Designing a nanobody against FlaF

How can a binder grip a surface where opposite charges sit side by side? This site on FlaF, a flagellar biosynthesis regulator from Alphaproteobacteria, is mostly helical and mixes acidic and basic side chains with small nonpolar patches. A charge that attracts one residue may repel its neighbor, and any polar group buried on binding needs a partner to replace the water it loses.

The target sequence: MKNYAGPPLEGNPREAEAWALTQAALRMKDAAATADREAMLGAARLNWRLWTIIQAELLAPDCPLPMDIRSNVLSLSNFIDKHTVTFISDPRPERLDVLININRELAGGLYTRPADAPAATAAEDGAEPPAGPPPSIKTSV

The starting nanobody: QVQLVESGGALVQPGGSLRLSCAASGFTLSNRAMRWYRQAPGKEREWVAGMDREGKRKSYEDSVKGRFTISRDDARNTVYLQMNSLKPEDTAVYYCNVLGEGSYWGQGTQVTVSS

A model of the two together, with the target as the first chain:
Amino acid sequence: MKNYAGPPLEGNPREAEAWALTQAALRMKDAAATADREAMLGAARLNWRLWTIIQAELLAPDCPLPMDIRSNVLSLSNFIDKHTVTFISDPRPERLDVLININRELAGGLYTRPADAPAATAAEDGAEPPAGPPPSIKTSV
Amino acid sequence: QVQLVESGGALVQPGGSLRLSCAASGFTLSNRAMRWYRQAPGKEREWVAGMDREGKRKSYEDSVKGRFTISRDDARNTVYLQMNSLKPEDTAVYYCNVLGEGSYWGQGTQVTVSS
């Protein structure tokens, strides 16, 4: 796979955020597998800090993302806030799964570019439409 | 592409042993976190055992601790659950799961502990 295990090139904030989302998901995966309470709480709190940064960037006046994408990702950040609060009060390992999936799907959308989407070149397998609007972010959730 | 297949479930008497297998195809199990869940009729699916992606940390639900052992054979691309001293309350369908490859839940393998 791409540079999944390595840190991204500096100066590319989109790739840096996708890498960070992926690392937070990996940390939550290990914690959920063992159901270690301290590891699960630590992983959830680190993920929460990352999403707080994402939320602040989406609210910035110079955010380059289209408004409908910003609105969708802000809705996810609100869900992350509420879910993480509930998780911390009653940590069960399966309840990390939704956080892991959200991070993976958002990171996939941040990495995927139209020119780098091989599924689009193989669109003959059922005429799957290009992802609807907003295709990259909504499709990855 | 990614496929997980559980096997090894059977009917056994209390006190018996079984070894469940979870064979992976389409990807390698090394460096991946893995877990076993079980679901008894009419109950929620519950976490039973798991290990982190390096295989360094293994953990078990309290009721199975000391009786169950999770392990991985990288050469066979298979994870195991060794179940000893089985009790009627261990009766369930057992599922293997690899975290982060989507929610891959196979059909499971039935374990029945009955005299």
């Amino acid at each position: 796979m791409k540079n999944y295990a390595g840190p991204p090139l500096e100066g590319n904030p989109r790739e840096a955020e996708a890498w960070a989302l992926t690392q937070a998901a990996l940390r939550m995966k290990d914690a959920a597998a063992t159901a270690d309470r301290e590891a699960m709480l630590g992983a959830a709190r680190l993920n929460w800090r990352l999403w707080t940064i994402i939320q602040a960037e989406l609210l910035a006046p110079d955010c380059p993302l289209p408004m409908d994408i910003r609105s969708n990702v802000l809705s996810l950040s609100n869900f992350i806030d509420k879910h993480t609060v509930t998780f911390i009060s009653d940590p069960r390992p399966e309840r990390l799964d939704v956080l892991i999936n959200i991070n993976r799907e958002l990171a996939g959308g941040l990495y995927t570019r139209p020119a780098d989407a091989p599924a689009a070149t193989a669109a003959e397998d059922g005429a799957e439409p290009p992802a609807g609007p907003p295709p990259s972010i909504k499709t990855s959730v | 592409q990614v496929q997980l297949v559980e096997s090894g479930g059977a009917l056994v008497q209390p006190g018996g042993s079984l070894r469940l297998s979870c064979a992976a195809s389409g990807f390698t199990l090394s460096n991946r976190a893995m877990r076993w869940y079980r679901q008894a009729p009419g109950k929620e699916r519950e976490w039973v055992a798991g290990m982190d992606r390096e295989g360094k940390r293994k953990s078990y639900e309290d009721s199975v601790k000391g009786r169950f052992t999770i392990s991985r054979d990288d050469a066979r691309n298979t994870v195991y659950l060794q179940m000893n001293s089985l009790k009627p309350e261990d009766t369930a369908v057992y599922y293997c799961n690899v975290l982060g490859e989507g929610s891959y839940w196979g059909q499971g393998t039935q374990v029945t502990v009955s005299s």

All structures and binding effects described here are computed, and none is measured. Residues are numbered sequentially along each chain, without an antibody numbering scheme. Mutations are always in the binder, and each variant is built on and compared with the incumbent, the best design so far.

At the start, the binder's framework residues Y37 and W47 lie against target E94 and P93, respectively, and R35 in CDR1 pairs with target D97. CDR2 faces the stretch around target D30, while CDR3 reaches target K29 and R104.

What does G50V+R53H do in CDR2?

Predicted binding is greatly reduced, and the variant cannot be placed reliably. Binder R53 had packed against target L26 and formed a salt bridge with D30, which a shorter, mostly neutral histidine is unlikely to reproduce. Valine also adds bulk where G50 grazed target A33 and T34. Either change could be responsible.

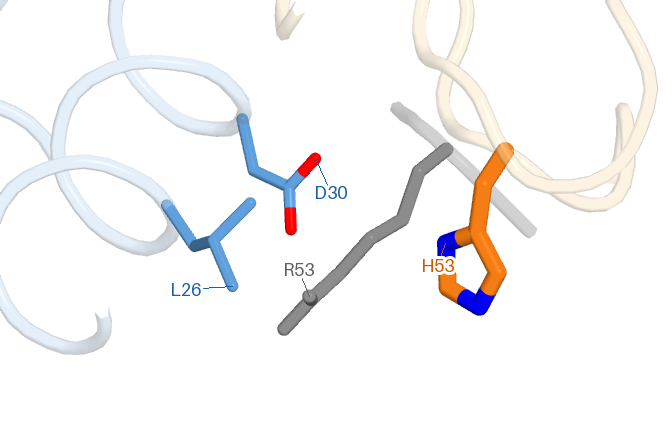
R53H near target L26 and D30, overlaid on the earlier pose, with the old side chain gray, the new one orange and target residues blue. In every panel, a dashed line is a polar contact in that particular model; the text goes by what most predictions agree on, which may be fewer bonds.

How does R53E fare alone?

The predicted effect is strongly negative, with no dependable model of the complex. Glutamate replaces the partner of target D30 with a like charge, close to the binder's own D52. In this background, the acids probably repel one another.

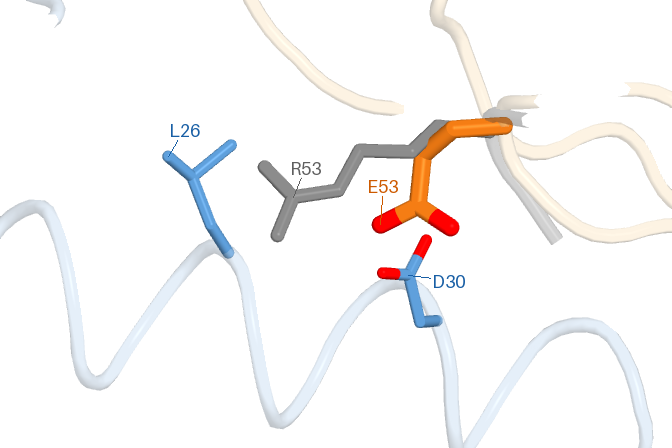
R53E overlaid on the earlier pose, with target L26 and D30.

What about M51T+R57Q+G100Y, across CDR2 and CDR3?

This variant comes out far behind in the prediction, and its position is uncertain. Glutamine lacks the charge that paired binder R57 with target D36. Tyrosine adds a large ring where the G100 backbone hydrogen-bonded to target R104, and threonine replaces a methionine that only brushed target A33 and T34. Their effects cannot be separated.

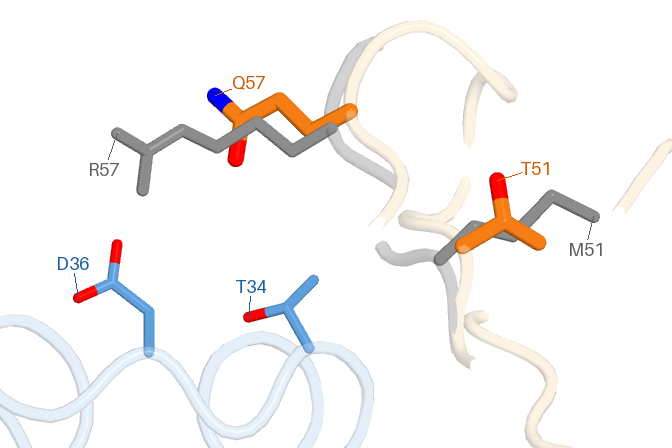
R57Q and M51T overlaid on the earlier pose, with target T34 and D36.

What happens with R57K?

Predicted binding is improved, making this the incumbent. Lysine keeps the salt bridge to target D36 and adds packing against T34 and D36, perhaps because its slimmer tip fits closer to the surface. In this model the backbone of binder G100 hydrogen-bonds to target K29.

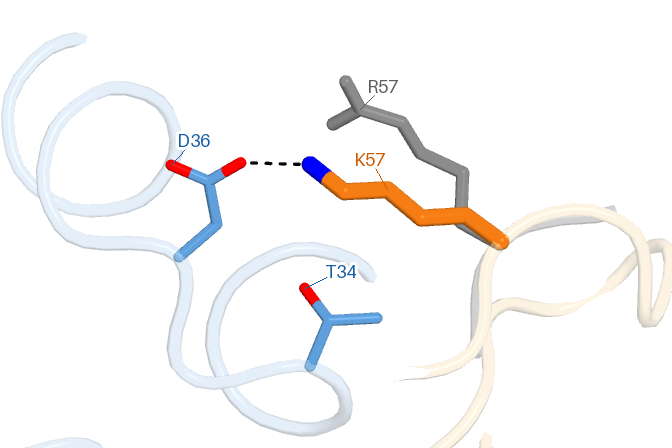
R57K with target T34 and D36, the old binder overlaid on the new pose.

Where does R53E+G100D+G102R land?

It is expected to reduce affinity sharply, and no trustworthy pose emerges. Binder R53 again gives up its pairing with target D30, while two CDR3 glycines, one near target K29 and one near N101 and R104, gain charged side chains. R53E alone had a similar outcome, so this says little about the other two.

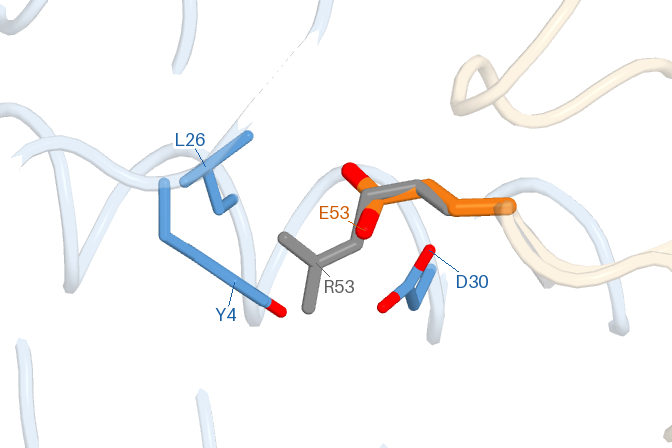
R53E overlaid on the earlier pose, with target Y4, L26 and D30.

And D52N+G102R?

The pair is predicted to diminish binding greatly, leaving the docking unresolved. Asparagine removes the charge from binder D52, which rested against target D30, and arginine brings a positive charge toward target R104. Repulsion there is plausible, but the old contacts do not settle the cause.

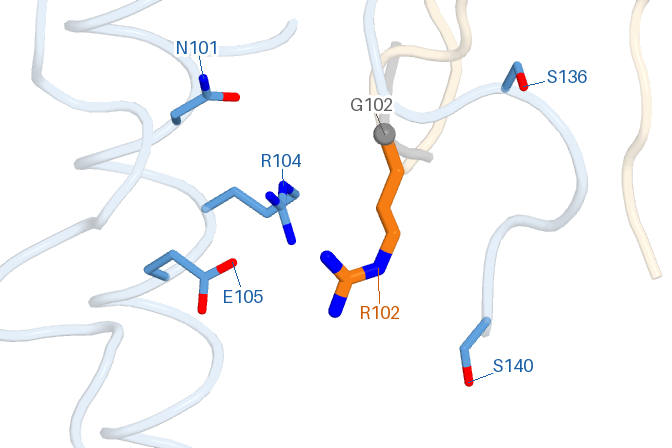
G102R with target N101, R104 and E105.

What follows from R35G in CDR1?

Predicted binding falls steeply, and the model finds no convincing placement. Binder R35 packed against target A33 and formed a salt bridge with D97. Glycine can do neither, which suggests that this arginine anchors the interface.

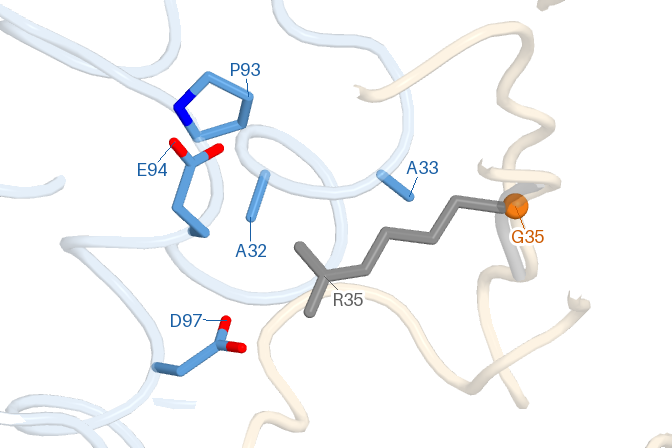
R35G overlaid on the earlier pose, with target A33, E94 and D97.

What does N31G do in the same loop?

Predicted binding is essentially unchanged, and the incumbent stays. Neither asparagine nor glycine makes a lasting contact with the target here, so there seems little to gain or lose.

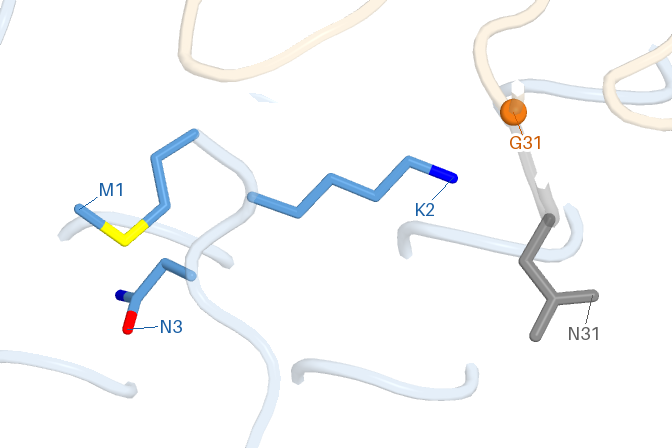
N31G with target M1, K2 and N3.

How does G102R behave alone?

The predicted effect is negative. Binder G102 only skimmed target N101 and R104, whereas the arginine presses against R104 and the pose shifts. Bringing these positive charges together probably costs more than the packing returns.

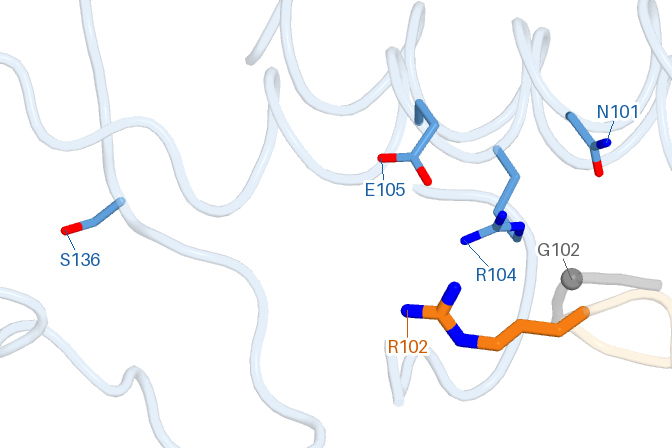
G102R with target N101, R104 and E105.

What about R32A+G102R?

This pair comes out ahead in the prediction and becomes the incumbent. Binder R102 now hydrogen-bonds to target N101 and forms a salt bridge with E105. The backbone of binder E101 gains a hydrogen bond to target R104, although L99 loses its packing on target A33.

R32A is all that separates this from the previous variant, so it matters when R102 is present. Yet binder R32 only grazed target M1, and alanine makes no stable contact. Its effect may be indirect, through loop shape or overall charge.

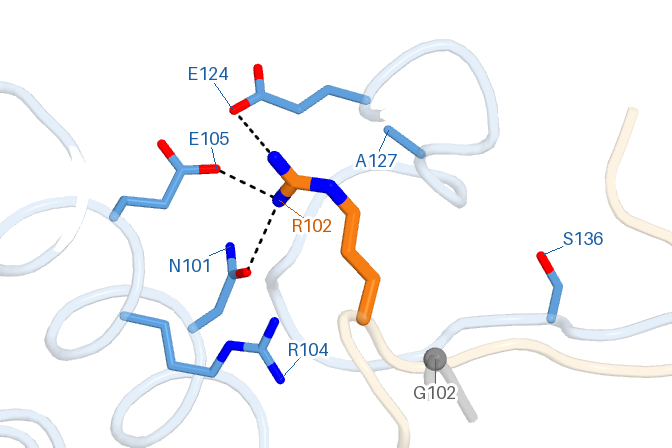
G102R with target N101, R104, E105 and E124.

What is the result of M34V+R53W+G100A?

Predicted binding is much reduced. Tryptophan still packs against target K29 but loses the arginine's contacts with L26 and D30. The pose shifts, and despite some new packing elsewhere, binder W47 loses its hydrogen bond to the backbone of target A33. V34 and A100 keep their predecessors' contacts, making position 53 the likeliest cause, though it is not isolated.

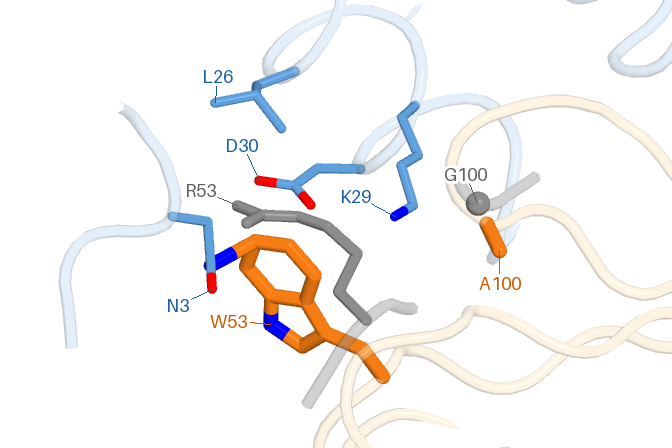
R53W and G100A with target L26, K29 and D30.

How does R35V+S59D+Y104N compare?

It falls far behind in the prediction and docks differently. Valine cannot replace the salt bridge from binder R35 to target D97. Binder S59 had hydrogen-bonded to the backbone of target T34, whereas D59 merely brushes target R49, T52 and I53. Binder N104 grazes target E10, where tyrosine had no stable partner. The result fits an anchoring role for R35 without proving it.

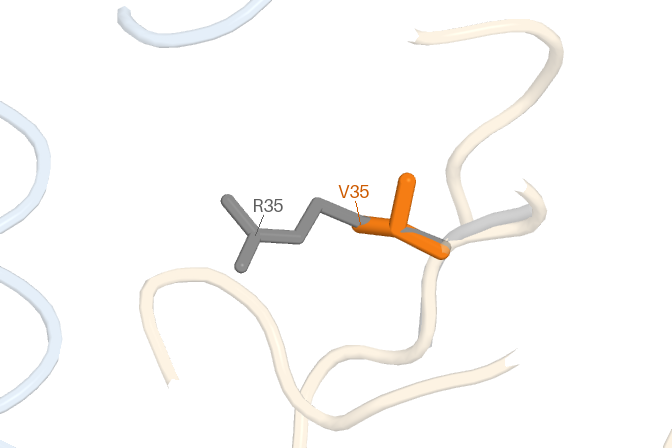
R35V, the old binder overlaid on the new pose, with no target residue near enough to draw.

What comes of D52Y+G100P?

The predicted effect is heavily negative, with no reliable complex. Tyrosine needs much more room than binder D52 occupied against target D30. Proline restricts the backbone and lacks an amide hydrogen, which could disturb the bond that G100 made with target K29.

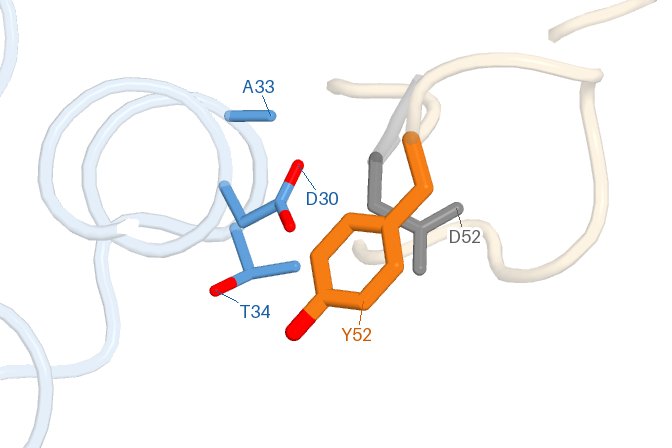
D52Y with target D30, A33 and T34.

What happens with D52N+R53E+G100D?

The combination is expected to enhance affinity and takes over as incumbent. The pose shifts, and binder E53 and D100 each form a salt bridge with target K29. Binder K57 leaves target T34 and D36 to pair with D30, the former partner of R53, while N52 only lightly touches target D30 and A33. The backbone of binder N31 gains a hydrogen bond to target K29, and W47 loses its bond to target A33.

Each mutation appeared earlier in a losing variant. Plausibly, neutralizing position 52 eases the crowding of acids near target D30 and lets the new charges gather around K29. The incumbent has also changed since those variants, so the credit belongs to the set in this background.

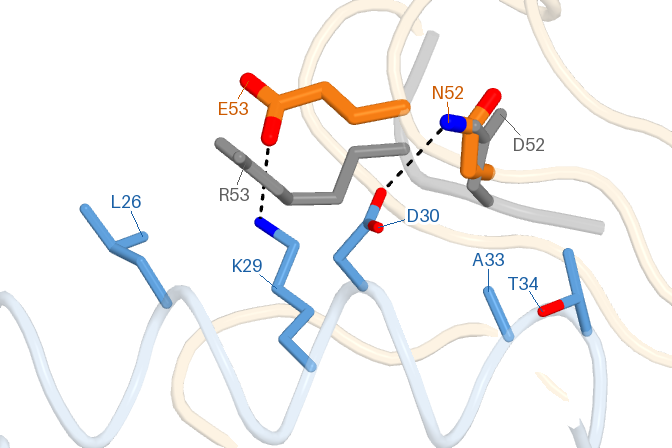
R53E and D52N with target K29, D30 and A33.

What does S59F+E101Q do?

Predicted binding drops drastically, and the pose becomes uncertain. Phenylalanine removes the hydroxyl of binder S59 and adds bulk against target T34. Glutamine cancels the charge that paired binder E101 with target R104. Either loss might suffice.

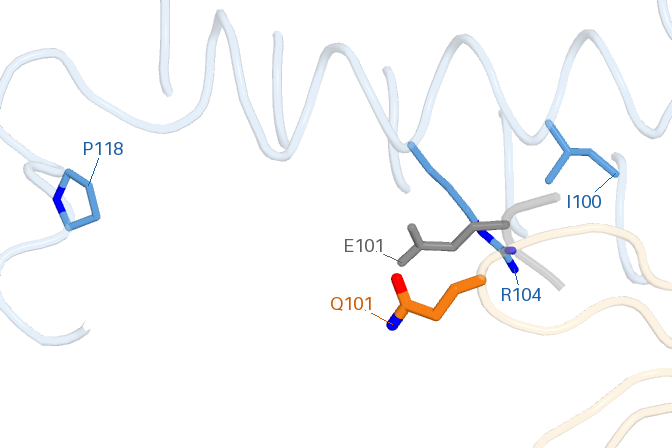
E101Q with target I100 and R104.

How about A33Q+S59L?

These are predicted to diminish binding severely, with no credible placement. Binder A33 packed against the target's own A33, a close fit that glutamine may overfill. Leucine offers no side-chain hydrogen bond to target T34. Both changes enlarge small interface residues, and neither is tested alone.

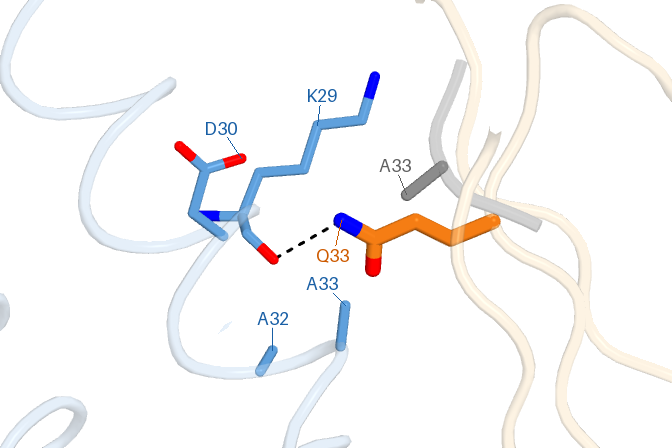
A33Q with target K29, D30, A32 and A33.

Where does N31G+M34V+D100A stand?

It comes out behind in the prediction. Binder G31 keeps the backbone bond to target K29, and V34 just grazes target A33. A100 gives up the salt bridge to K29 and makes a backbone bond to target R104 instead. The pose shifts, and binder E101 loses its hold on target N101 and R104. The missing aspartate is the likeliest explanation.

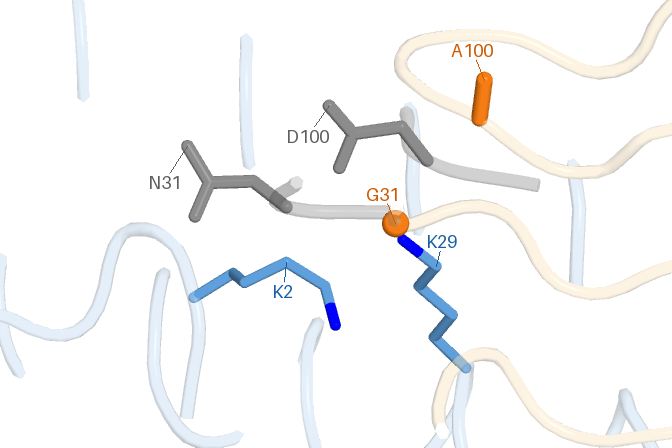
D100A and N31G with target K2 and K29.

What results from M51V+D100E+E101Q?

Predicted binding is far weaker, and the complex cannot be modelled with confidence. Glutamate keeps the charge that binder D100 offered target K29 but extends its reach, while Q101 cannot form a salt bridge with target R104. Binder M51 had only slight contact with target A33. E101Q is shared with another large loss, which casts suspicion on it without isolating it.

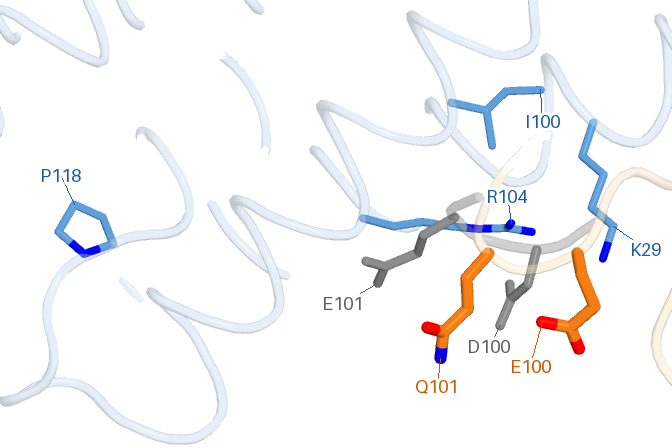
E101Q and D100E with target K29, I100 and R104.

Which design is best overall?

It carries R32A+D52N+R53E+R57K+G100D+G102R, comes out far ahead of the start in the prediction, and has a confidently modelled interface.

Its sequence: QVQLVESGGALVQPGGSLRLSCAASGFTLSNAAMRWYRQAPGKEREWVAGMNEEGKKKSYEDSVKGRFTISRDDARNTVYLQMNSLKPEDTAVYYCNVLDERSYWGQGTQVTVSS

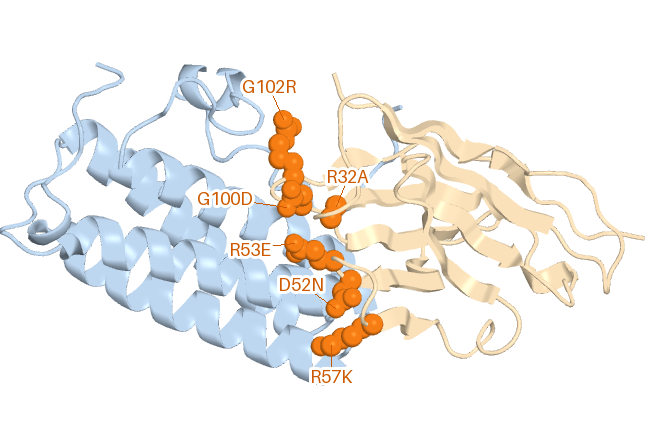
The whole final complex, target pale blue and binder pale orange, with side chains that differ from the start as orange spheres.

What does this target want from a binder?

The predictions favor charges matched to individual partners. Binder R35 supplies a long, positive side chain for target D97, and K57 does so for target D30. Acidic E53 and D100 meet target K29, with neutral N52 alongside, while E101 meets target R104 and framework E44 meets target R92.

Around these, the models keep aromatic binder Y37 against target E94, W47 against target T34, A35 and P93, and aliphatic L99 against target K29, D97 and I100. Small residues suit the close approaches: binder A33 at target A33, and the hydrogen-bonding S59 and S103 at target T34 and D97, respectively.

The predictions argue against removing R35 and, less directly, against neutralizing D100 or E101 or adding bulk at binder positions 33, 52 and 59. They also disfavor making R53E or G102R alone. Those mutations come out ahead only alongside other changes, and R102 has no clear contact in the final model, so each charge is best judged together with its surroundings.